# Substitutions in a minibinder against a Sorangium YdhG-like protein

The target is a YdhG-like domain-containing protein from Sorangium.

Target sequence: MSEDPAVAALLSEYPPAAQQLTLRVRKLLLRIIPDVHEHVFPGWRIISFRMGDAQKHQICWLAPQRFGVNLGFEHGAELPDPGGLLTGDAKRARNVHIRSAKDVDVAKIAALVAAAVELRRDR

Starting binder sequence: MTLREFKAELERLRKESNAALREALRRYRHFLGATPESSGEFVDDDDDDTLDFAYVIAIEILDDELAAQ

Modelled complex:
């Protein structure tokens, strides 16, 4: 058992299917984001993922939902999205809505995350 | 105030004033029991990008809560 207690506590509020989807995407993010740092914000019900030391801005976040998980990107409006995964009408932030295992498109999610990593390196 | 009313207020304020939206999101912390440790960084920061992010998170939480009703 090497699971983060804060992650487990957050996910305990959600149905098992939502927990499993969240953990599956979390495992992918931890593998593909360089120098990844994970932080749970219980009051905002998210798991935040940052790259490298002490950076203010995150690469992405996971927000568990009763029917799945949302993968969010703070500057999502600036990301190339040839797969059409990003949704939302906020000024810059966007979401990928993951509601089943088939929505965990590893190649497309990894491409979005890689683009977000490159965006942070240029800023 | 109901969750639906609070969501509508956030949506209205997003169009009108960053200062008013920020204040409403501070009330969201209180409304849902979020602590300064877990949420203050997002709302007390003067960065407009952080405010946009906090708004999206709040709407996602409210939508999820409303769907459970």
């Amino acid at each position: 058992m090497s699971e983060d207690p804060a992650v487990a506590a957050l996910l305990s509020e959600y149905p098992p299917a939502a927990q499993q989807l969240t953990l599956r995407v979390r495992k992918l993010l931890l593998r593909i984001i360089p120098d990844v740092h994970e932080h749970v914000f219980p009051g905002w019900r998210i798991i935040s993922f940052r790259m490298g030391d002490a950076q203010k801005h995150q690469i992405c976040w996971l927000a568990p939902q009763r029917f799945g998980v949302n993968l969010g990107f703070e500057h999502g409006a600036e990301l190339p999205d040839p797969g059409g995964l990003l949704t939302g009408d906020a000024k810059r932030a966007r979401n990928v809505h993951i509601r089943s295992a088939k929505d965990v498109d590893v190649a497309k999610i990894a491409a979005l995350v890689a683009a977000a990593v490159e965006l942070r390196r240029d800023r | 105030m109901t969750l639906r009313e609070f969501k509508a207020e956030l949506e209205r304020l997003r169009k009108e004033s960053n200062a008013a939206l920020r204040e409403a999101l501070r009330r969201y912390r209180h409304f849902l029991g979020a602590t300064p440790e877990s949420s203050g960084e997002f709302v007390d920061d003067d960065d407009d990008d952080t405010l946009d992010f906090a708004y999206v998170i709040a709407i996602e939480i409210l939508d999820d809560e409303l769907a459970a009703q």

All structures and binding outcomes here are computed predictions, not measurements.

1. The first trial puts leucine in place of Ile61, which sits on the binder's fourth helix against the target's Trp44 and Arg45. In the prediction, the variant behaves much like the starting design, which remains the incumbent. Leucine reaches the same two residues, so this spot seems to accept an aliphatic side chain of that size with either branching.

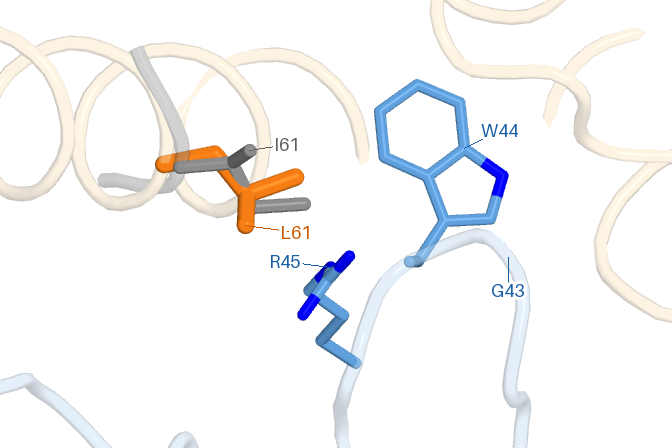
Leucine (new, orange) in place of Ile61 (old, gray), with target residues Gly43, Trp44 and Arg45 in blue. Each close-up shows one of several predicted models, with close polar atoms joined by dashes; the description keeps to bonds found in a majority of the models.

2. Helix 4 takes lysine in place of Asp49 and glutamine in place of Asp52. Asp49 hydrogen-bonds to the target's His75 and forms a salt bridge with its Arg92, while Asp52 hydrogen-bonds to the target backbone at Lys91, Arg92 and Ala93. Predicted affinity worsens sharply, and the incumbent stays. The variant cannot be placed reliably, so there are no new contacts to read. Removing two carboxylates and adding a positive charge beside a basic loop is a plausible cause, though the two substitutions cannot be judged separately.

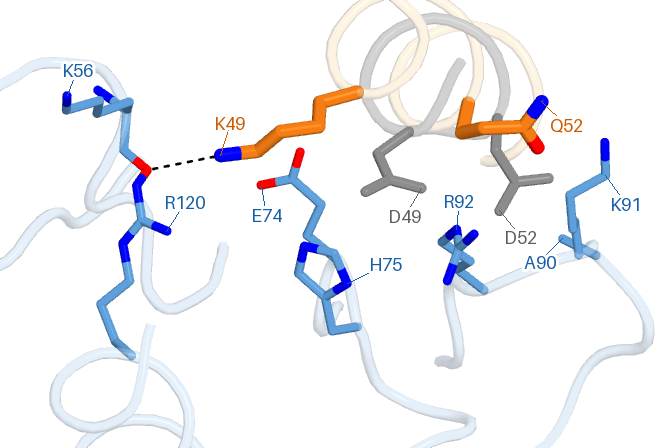
Lysine in place of Asp49 and glutamine in place of Asp52, with target residues including Glu74, His75, Lys91 and Arg92.

3. Next comes asparagine in place of Glu60, a helix 4 residue that hydrogen-bonds to the target's Asn70 and Asn95. The short version: better binding is expected, and the variant becomes the incumbent. Asn60 keeps only the bond to Asn95, and the binder's Ala68 leaves target Arg66, so the contacts do not explain the gain. Perhaps a neutral amide costs less to withdraw from water than a carboxylate does.

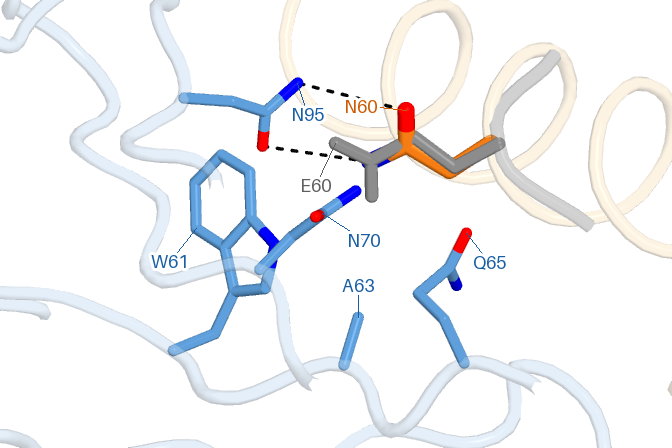
Asparagine in place of Glu60, with target residues including Trp61, Asn70 and Asn95.

4. On helix 1, lysine goes in place of Arg14, which hydrogen-bonds to the backbone of the target's Asp89. Relative to the incumbent, this is predicted to make an equivalent binder, and arginine stays. Lysine keeps the hydrogen bond and also rests against Asp89, much as one might expect when one long, basic side chain replaces another.

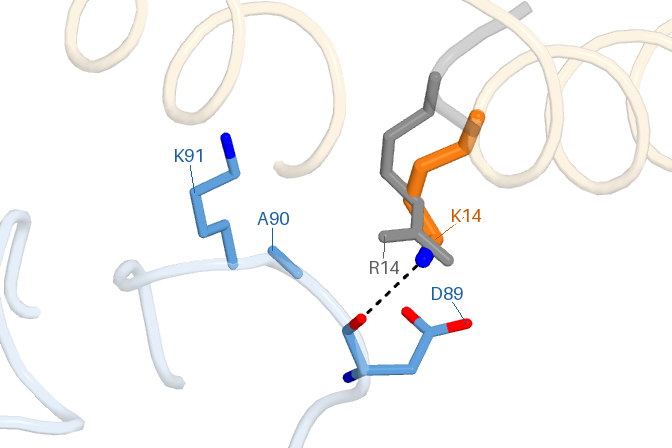
Lysine in place of Arg14, with the target's Asp89, Ala90 and Lys91.

5. This trial has tyrosine in place of Asn60, whose partner is the target's Asn95. The model suggests that affinity stays about where it was, so asparagine is retained. Tyrosine hydrogen-bonds to the target's Trp61 and Asn95 and also lies against its Ala63 and Asn70. However, the binder's Val56 and Ile57 lose contacts, and its Asp49 comes close to the like-charged target Glu74. What the ring gains locally may be paid for along the rest of the helix.

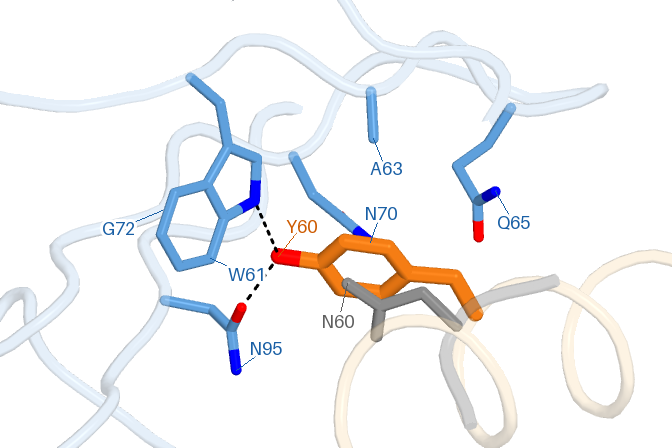
Tyrosine in place of Asn60, with target residues including Trp61, Ala63, Asn70 and Asn95.

6. Helix 3 takes glutamine in place of Ser38, which only grazes the target's Pro42 and Gly43. The variant behaves as a greatly improved binder in the prediction and becomes the incumbent. Gln38 itself merely brushes target Trp44, which hardly accounts for so large a change. Elsewhere, the binder's Glu41 now meets target Phe41 and its Ala68 returns to target Arg66, so the effect may come indirectly, through how the binder is seated.

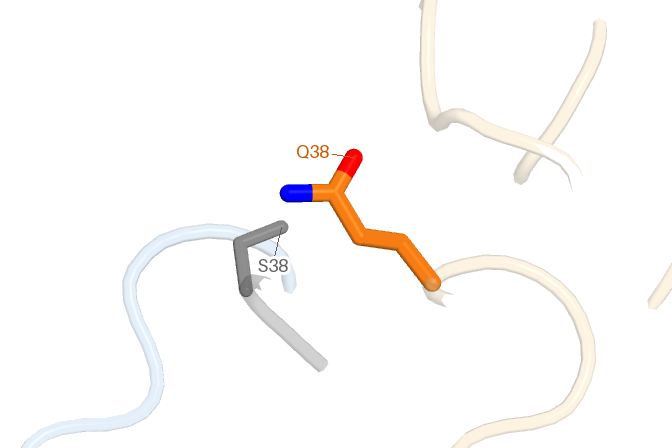
Glutamine in place of Ser38, with the old binder laid onto the new pose and no target residue near enough to draw.

7. Threonine goes in place of Val56, which lies on helix 4 against the target's Trp61 and Ala93. Predicted affinity is essentially maintained, and the incumbent keeps valine. Threonine touches the same pair, while the binder's Tyr28 and Gln38 pick up target Trp44 and Gly43, respectively. Valine and threonine have nearly the same shape, which probably matters more here than the added hydroxyl.

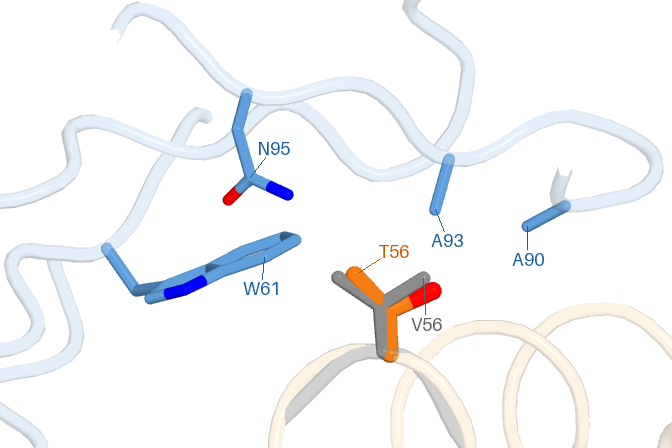
Threonine in place of Val56, with the target's Trp61, Ala90, Ala93 and Asn95.

8. Here the sole substitution is leucine in place of Asp49, the partner of the target's His75 and Arg92. In short, worse binding is expected, and aspartate stays. Leucine lies against target Glu74 and His75 but can make neither the hydrogen bond nor the salt bridge. Binder helix 3 also loses some packing against the target's Phe41 and Trp44. The likely lesson is that nonpolar contact is a poor exchange for a carboxylate next to Arg92, which also fits trial 2.

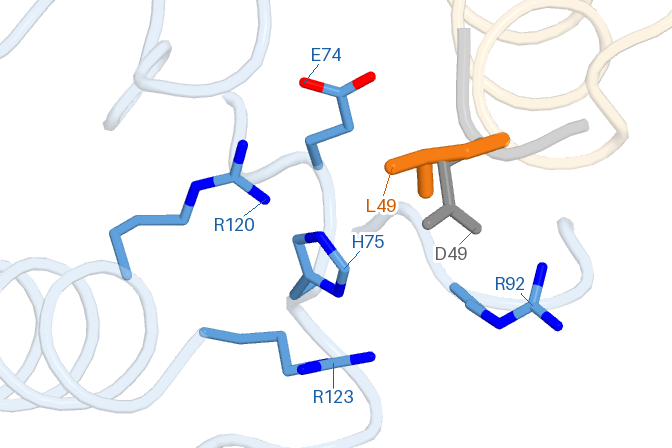
Leucine in place of Asp49, with target residues including Glu74, His75 and Arg92.

9. Helix 4 takes arginine in place of Tyr55 and serine in place of Glu65. Tyr55 rests on the target's Ala90, and Glu65 forms a salt bridge with its Arg45. Relative to the incumbent, the pair makes a poorer predicted binder and is dropped. Arg55 gains a salt bridge to target Asp89, but Ser65 finds no lasting partner. The binder also loses Val56's packing and the bond from Asn60 to target Asn95. The new ion pair apparently fails to cover these losses, although neither substitution can be blamed alone.

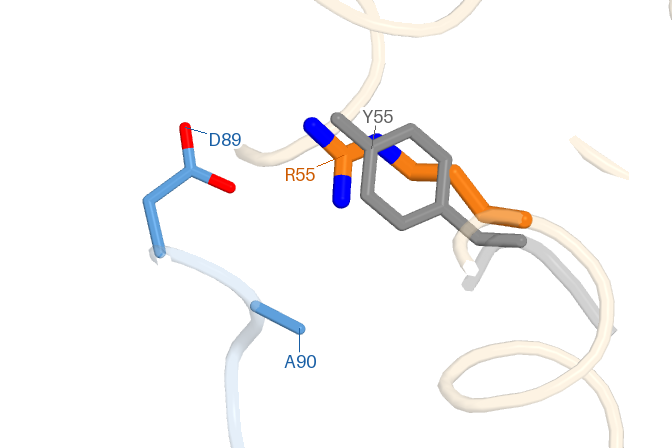
Arginine in place of Tyr55, with the target's Asp89 and Ala90.

10. Again on helix 4, glutamate goes in place of Asp48 and phenylalanine in place of Ile57. Asp48 has no consistent contact, whereas Ile57 sits against the target's Trp44, Ile46 and Trp61. The model suggests higher affinity than before, and both substitutions are carried forward. Phe57 meets the same three residues, and Glu48 just reaches target Lys91. The binder's Tyr55 and Asn60 gain some packing while its Asp49 and Phe53 lose some. A ring may fill the hydrophobic patch better, and a longer acid may approach the lysine more easily, but this trial cannot divide the credit.

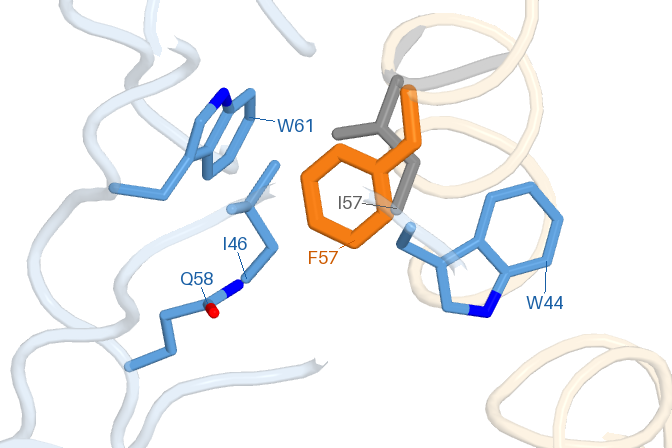
Phenylalanine in place of Ile57, with the target's Trp44, Ile46, Gln58 and Trp61.

11. On helix 3, valine goes in place of Ser39, which has no persistent target contact in the incumbent. The variant is predicted to behave as an improved binder and takes over as the incumbent. Val39 packs against target Trp44, the binder's Gln38 gains a backbone hydrogen bond to that residue as Glu41 loses one, and binder Ala34 settles on target Gly43. A small hydrophobic group probably covers the indole better than a hydroxyl can.

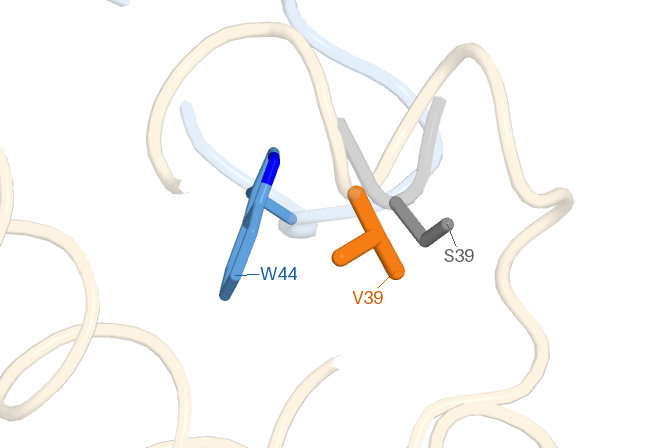
Valine in place of Ser39, with the target's Trp44.

12. Helix 2 takes glutamate in place of Leu32, which leans on the target's Trp44 and makes a backbone hydrogen bond to its Arg45. Computed affinity worsens, so leucine stays. Glu32 holds neither contact, and the binder's Ala34 and Val39 come away from target Gly43 and Trp44. Even with an arginine nearby, a carboxylate seems a poor substitute for nonpolar cover on the tryptophan.

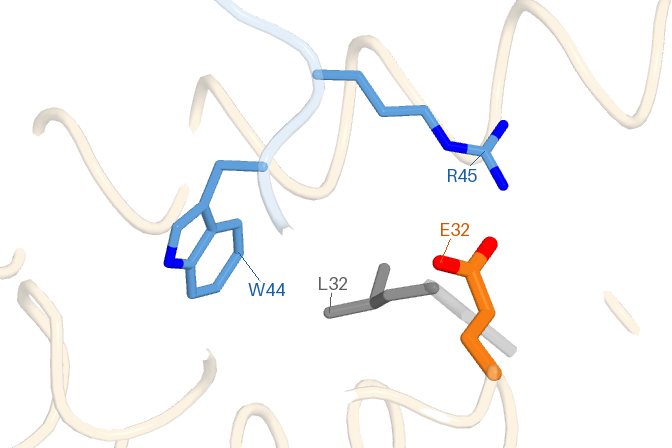
Glutamate in place of Leu32, with the target's Trp44 and Arg45.

13. Now phenylalanine goes in place of Ile61, which still lies against the target's Trp44 and Arg45. The short version: much worse binding is predicted, and isoleucine is kept. Phe61 makes no stable contact, and the binder's Leu32 and Ala34 lose their hold on the target from Gly43 to Arg45, although its Arg14 and Phe53 gain some packing. Since leucine was tolerated, the trouble is probably the ring's size and shape.

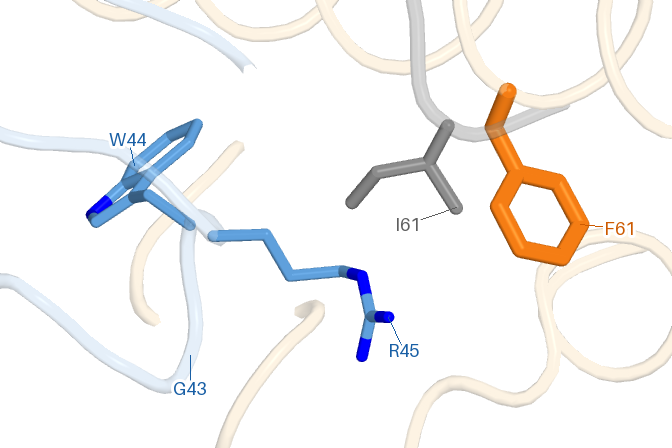
Phenylalanine in place of Ile61, with the target's Gly43, Trp44 and Arg45.

14. This trial puts tryptophan in place of Phe42, a helix 3 residue touching the target's Phe41 and Trp44. Relative to the incumbent, the variant is modelled as a poorer binder and is set aside. Trp42 keeps both partners and adds target Gln58, so the contacts offer no explanation. The larger ring may simply fit less comfortably.

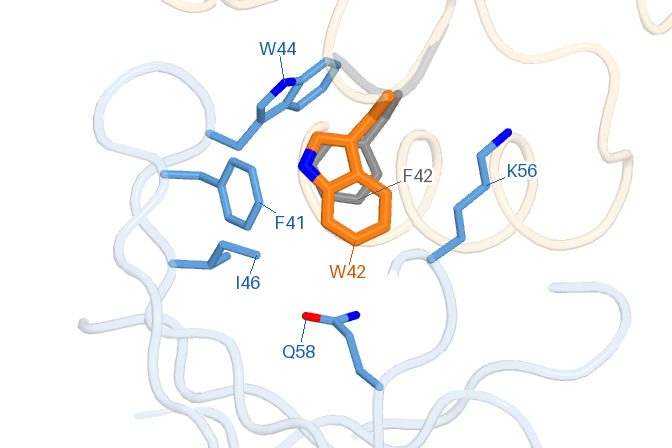
Tryptophan in place of Phe42, with target residues including Phe41, Trp44 and Gln58.

15. Tyrosine goes in place of Phe57, on the patch formed by the target's Trp44, Ile46 and Trp61. The model suggests that affinity is about unchanged, and phenylalanine stays. Tyrosine preserves the packing and adds a hydrogen bond to target Gln58. That bond may only repay the cost of taking the hydroxyl out of water.

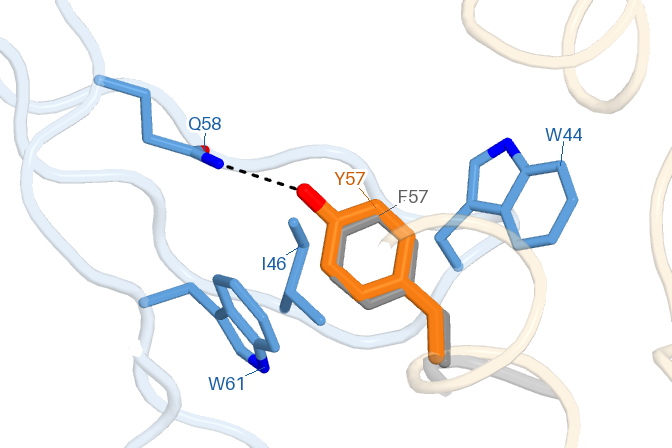
Tyrosine in place of Phe57, with the target's Trp44, Ile46, Gln58 and Trp61.

16. Asparagine in place of Ala34 comes together with isoleucine in place of Asp52. Ala34, in a binder loop, touches the target's Gly43, while Asp52 lies against its Ala90 and Lys91 and hydrogen-bonds to its backbone from Lys91 to Ala93. In the prediction, the variant behaves as a severely compromised binder, and the incumbent stands. No trustworthy bound arrangement emerges. Isoleucine's side chain cannot accept hydrogen bonds, and both variants lacking Asp52 fare very badly, so suspicion falls there. Each carries a second substitution, however, which leaves the case unproven.

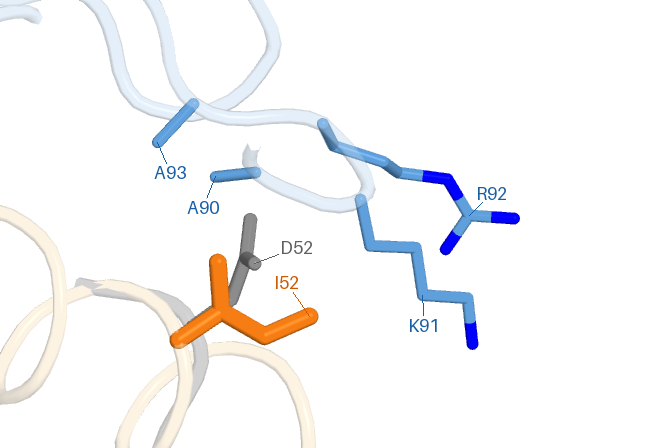
Isoleucine in place of Asp52, with the variant laid onto the earlier design's pose beside the target's Ala90, Lys91, Arg92 and Ala93.

17. Alanine goes in place of Arg14, which in the incumbent engages the target's Asp89 through packing, a salt bridge and a hydrogen bond to its backbone. Predicted affinity is roughly maintained, and the incumbent is unchanged. Ala14 only skims target Lys91, while the binder's Val56 regains target Ala93. With lysine and alanine both tolerated, the Asp89 contacts seem to contribute little, perhaps because water competes well for them.

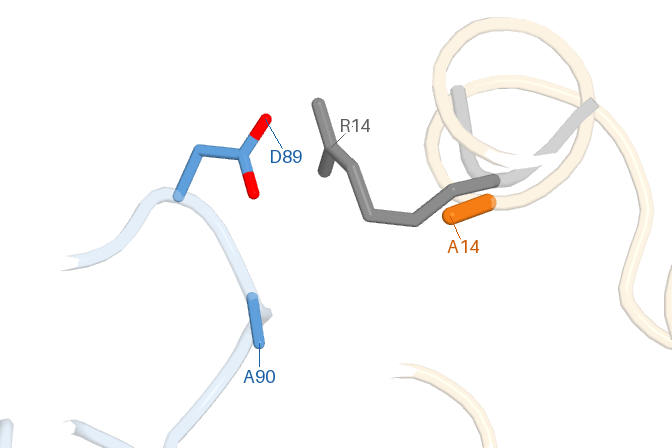
Alanine in place of Arg14, with the target's Asp89 and Ala90.

The best design overall is the incumbent from trial 11, which differs from the start by Gln38, Val39, Glu48, Phe57 and Asn60. It is predicted to bind far better than the starting design, and its interface is modelled with confidence.

Final binder sequence: MTLREFKAELERLRKESNAALREALRRYRHFLGATPEQVGEFVDDDDEDTLDFAYVFAINILDDELAAQ

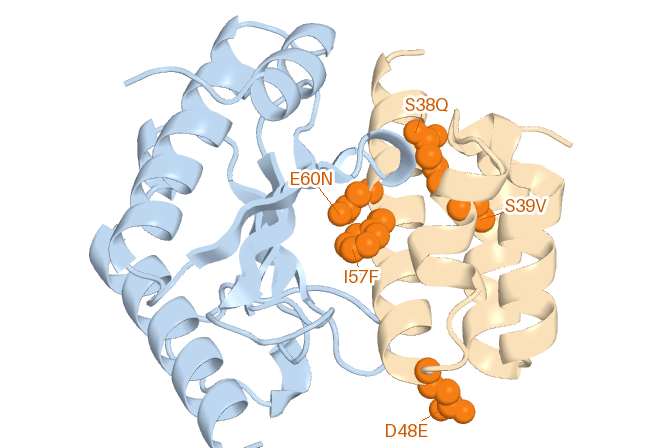
The whole final complex, with the target in pale blue, the binder in pale orange and the side chains that differ from the start as orange spheres.

The predictions favor a binder that surrounds the target's Trp44 with nonpolar side chains of suitable size. On the binder, that means leucine at 32, valine at 39, phenylalanine at 42, and isoleucine or leucine at 61. Phenylalanine and tyrosine serve about equally at 57, extending the cover to the target's Ile46 and Trp61. Glutamine is strongly favored over serine at 38, though the reason is uncertain.

They also favor acids on helix 4 facing the target's basic loop. The binder's Asp49 pairs with target Arg92, its Asp52 appears to anchor the loop's backbone, and its Glu48 forms a salt bridge with target Lys91 in the final model. Of these, only Asp49 is tested alone. Binder position 60 prefers a neutral hydrogen-bonding side chain to glutamate, 56 accepts valine or threonine, and 14 is permissive.

The changes to avoid in the binder, according to the predictions, are removing the aspartates at 49 and 52, putting an acid at 32, enlarging 42 to tryptophan or 61 to phenylalanine, and combining arginine at 55 with serine at 65.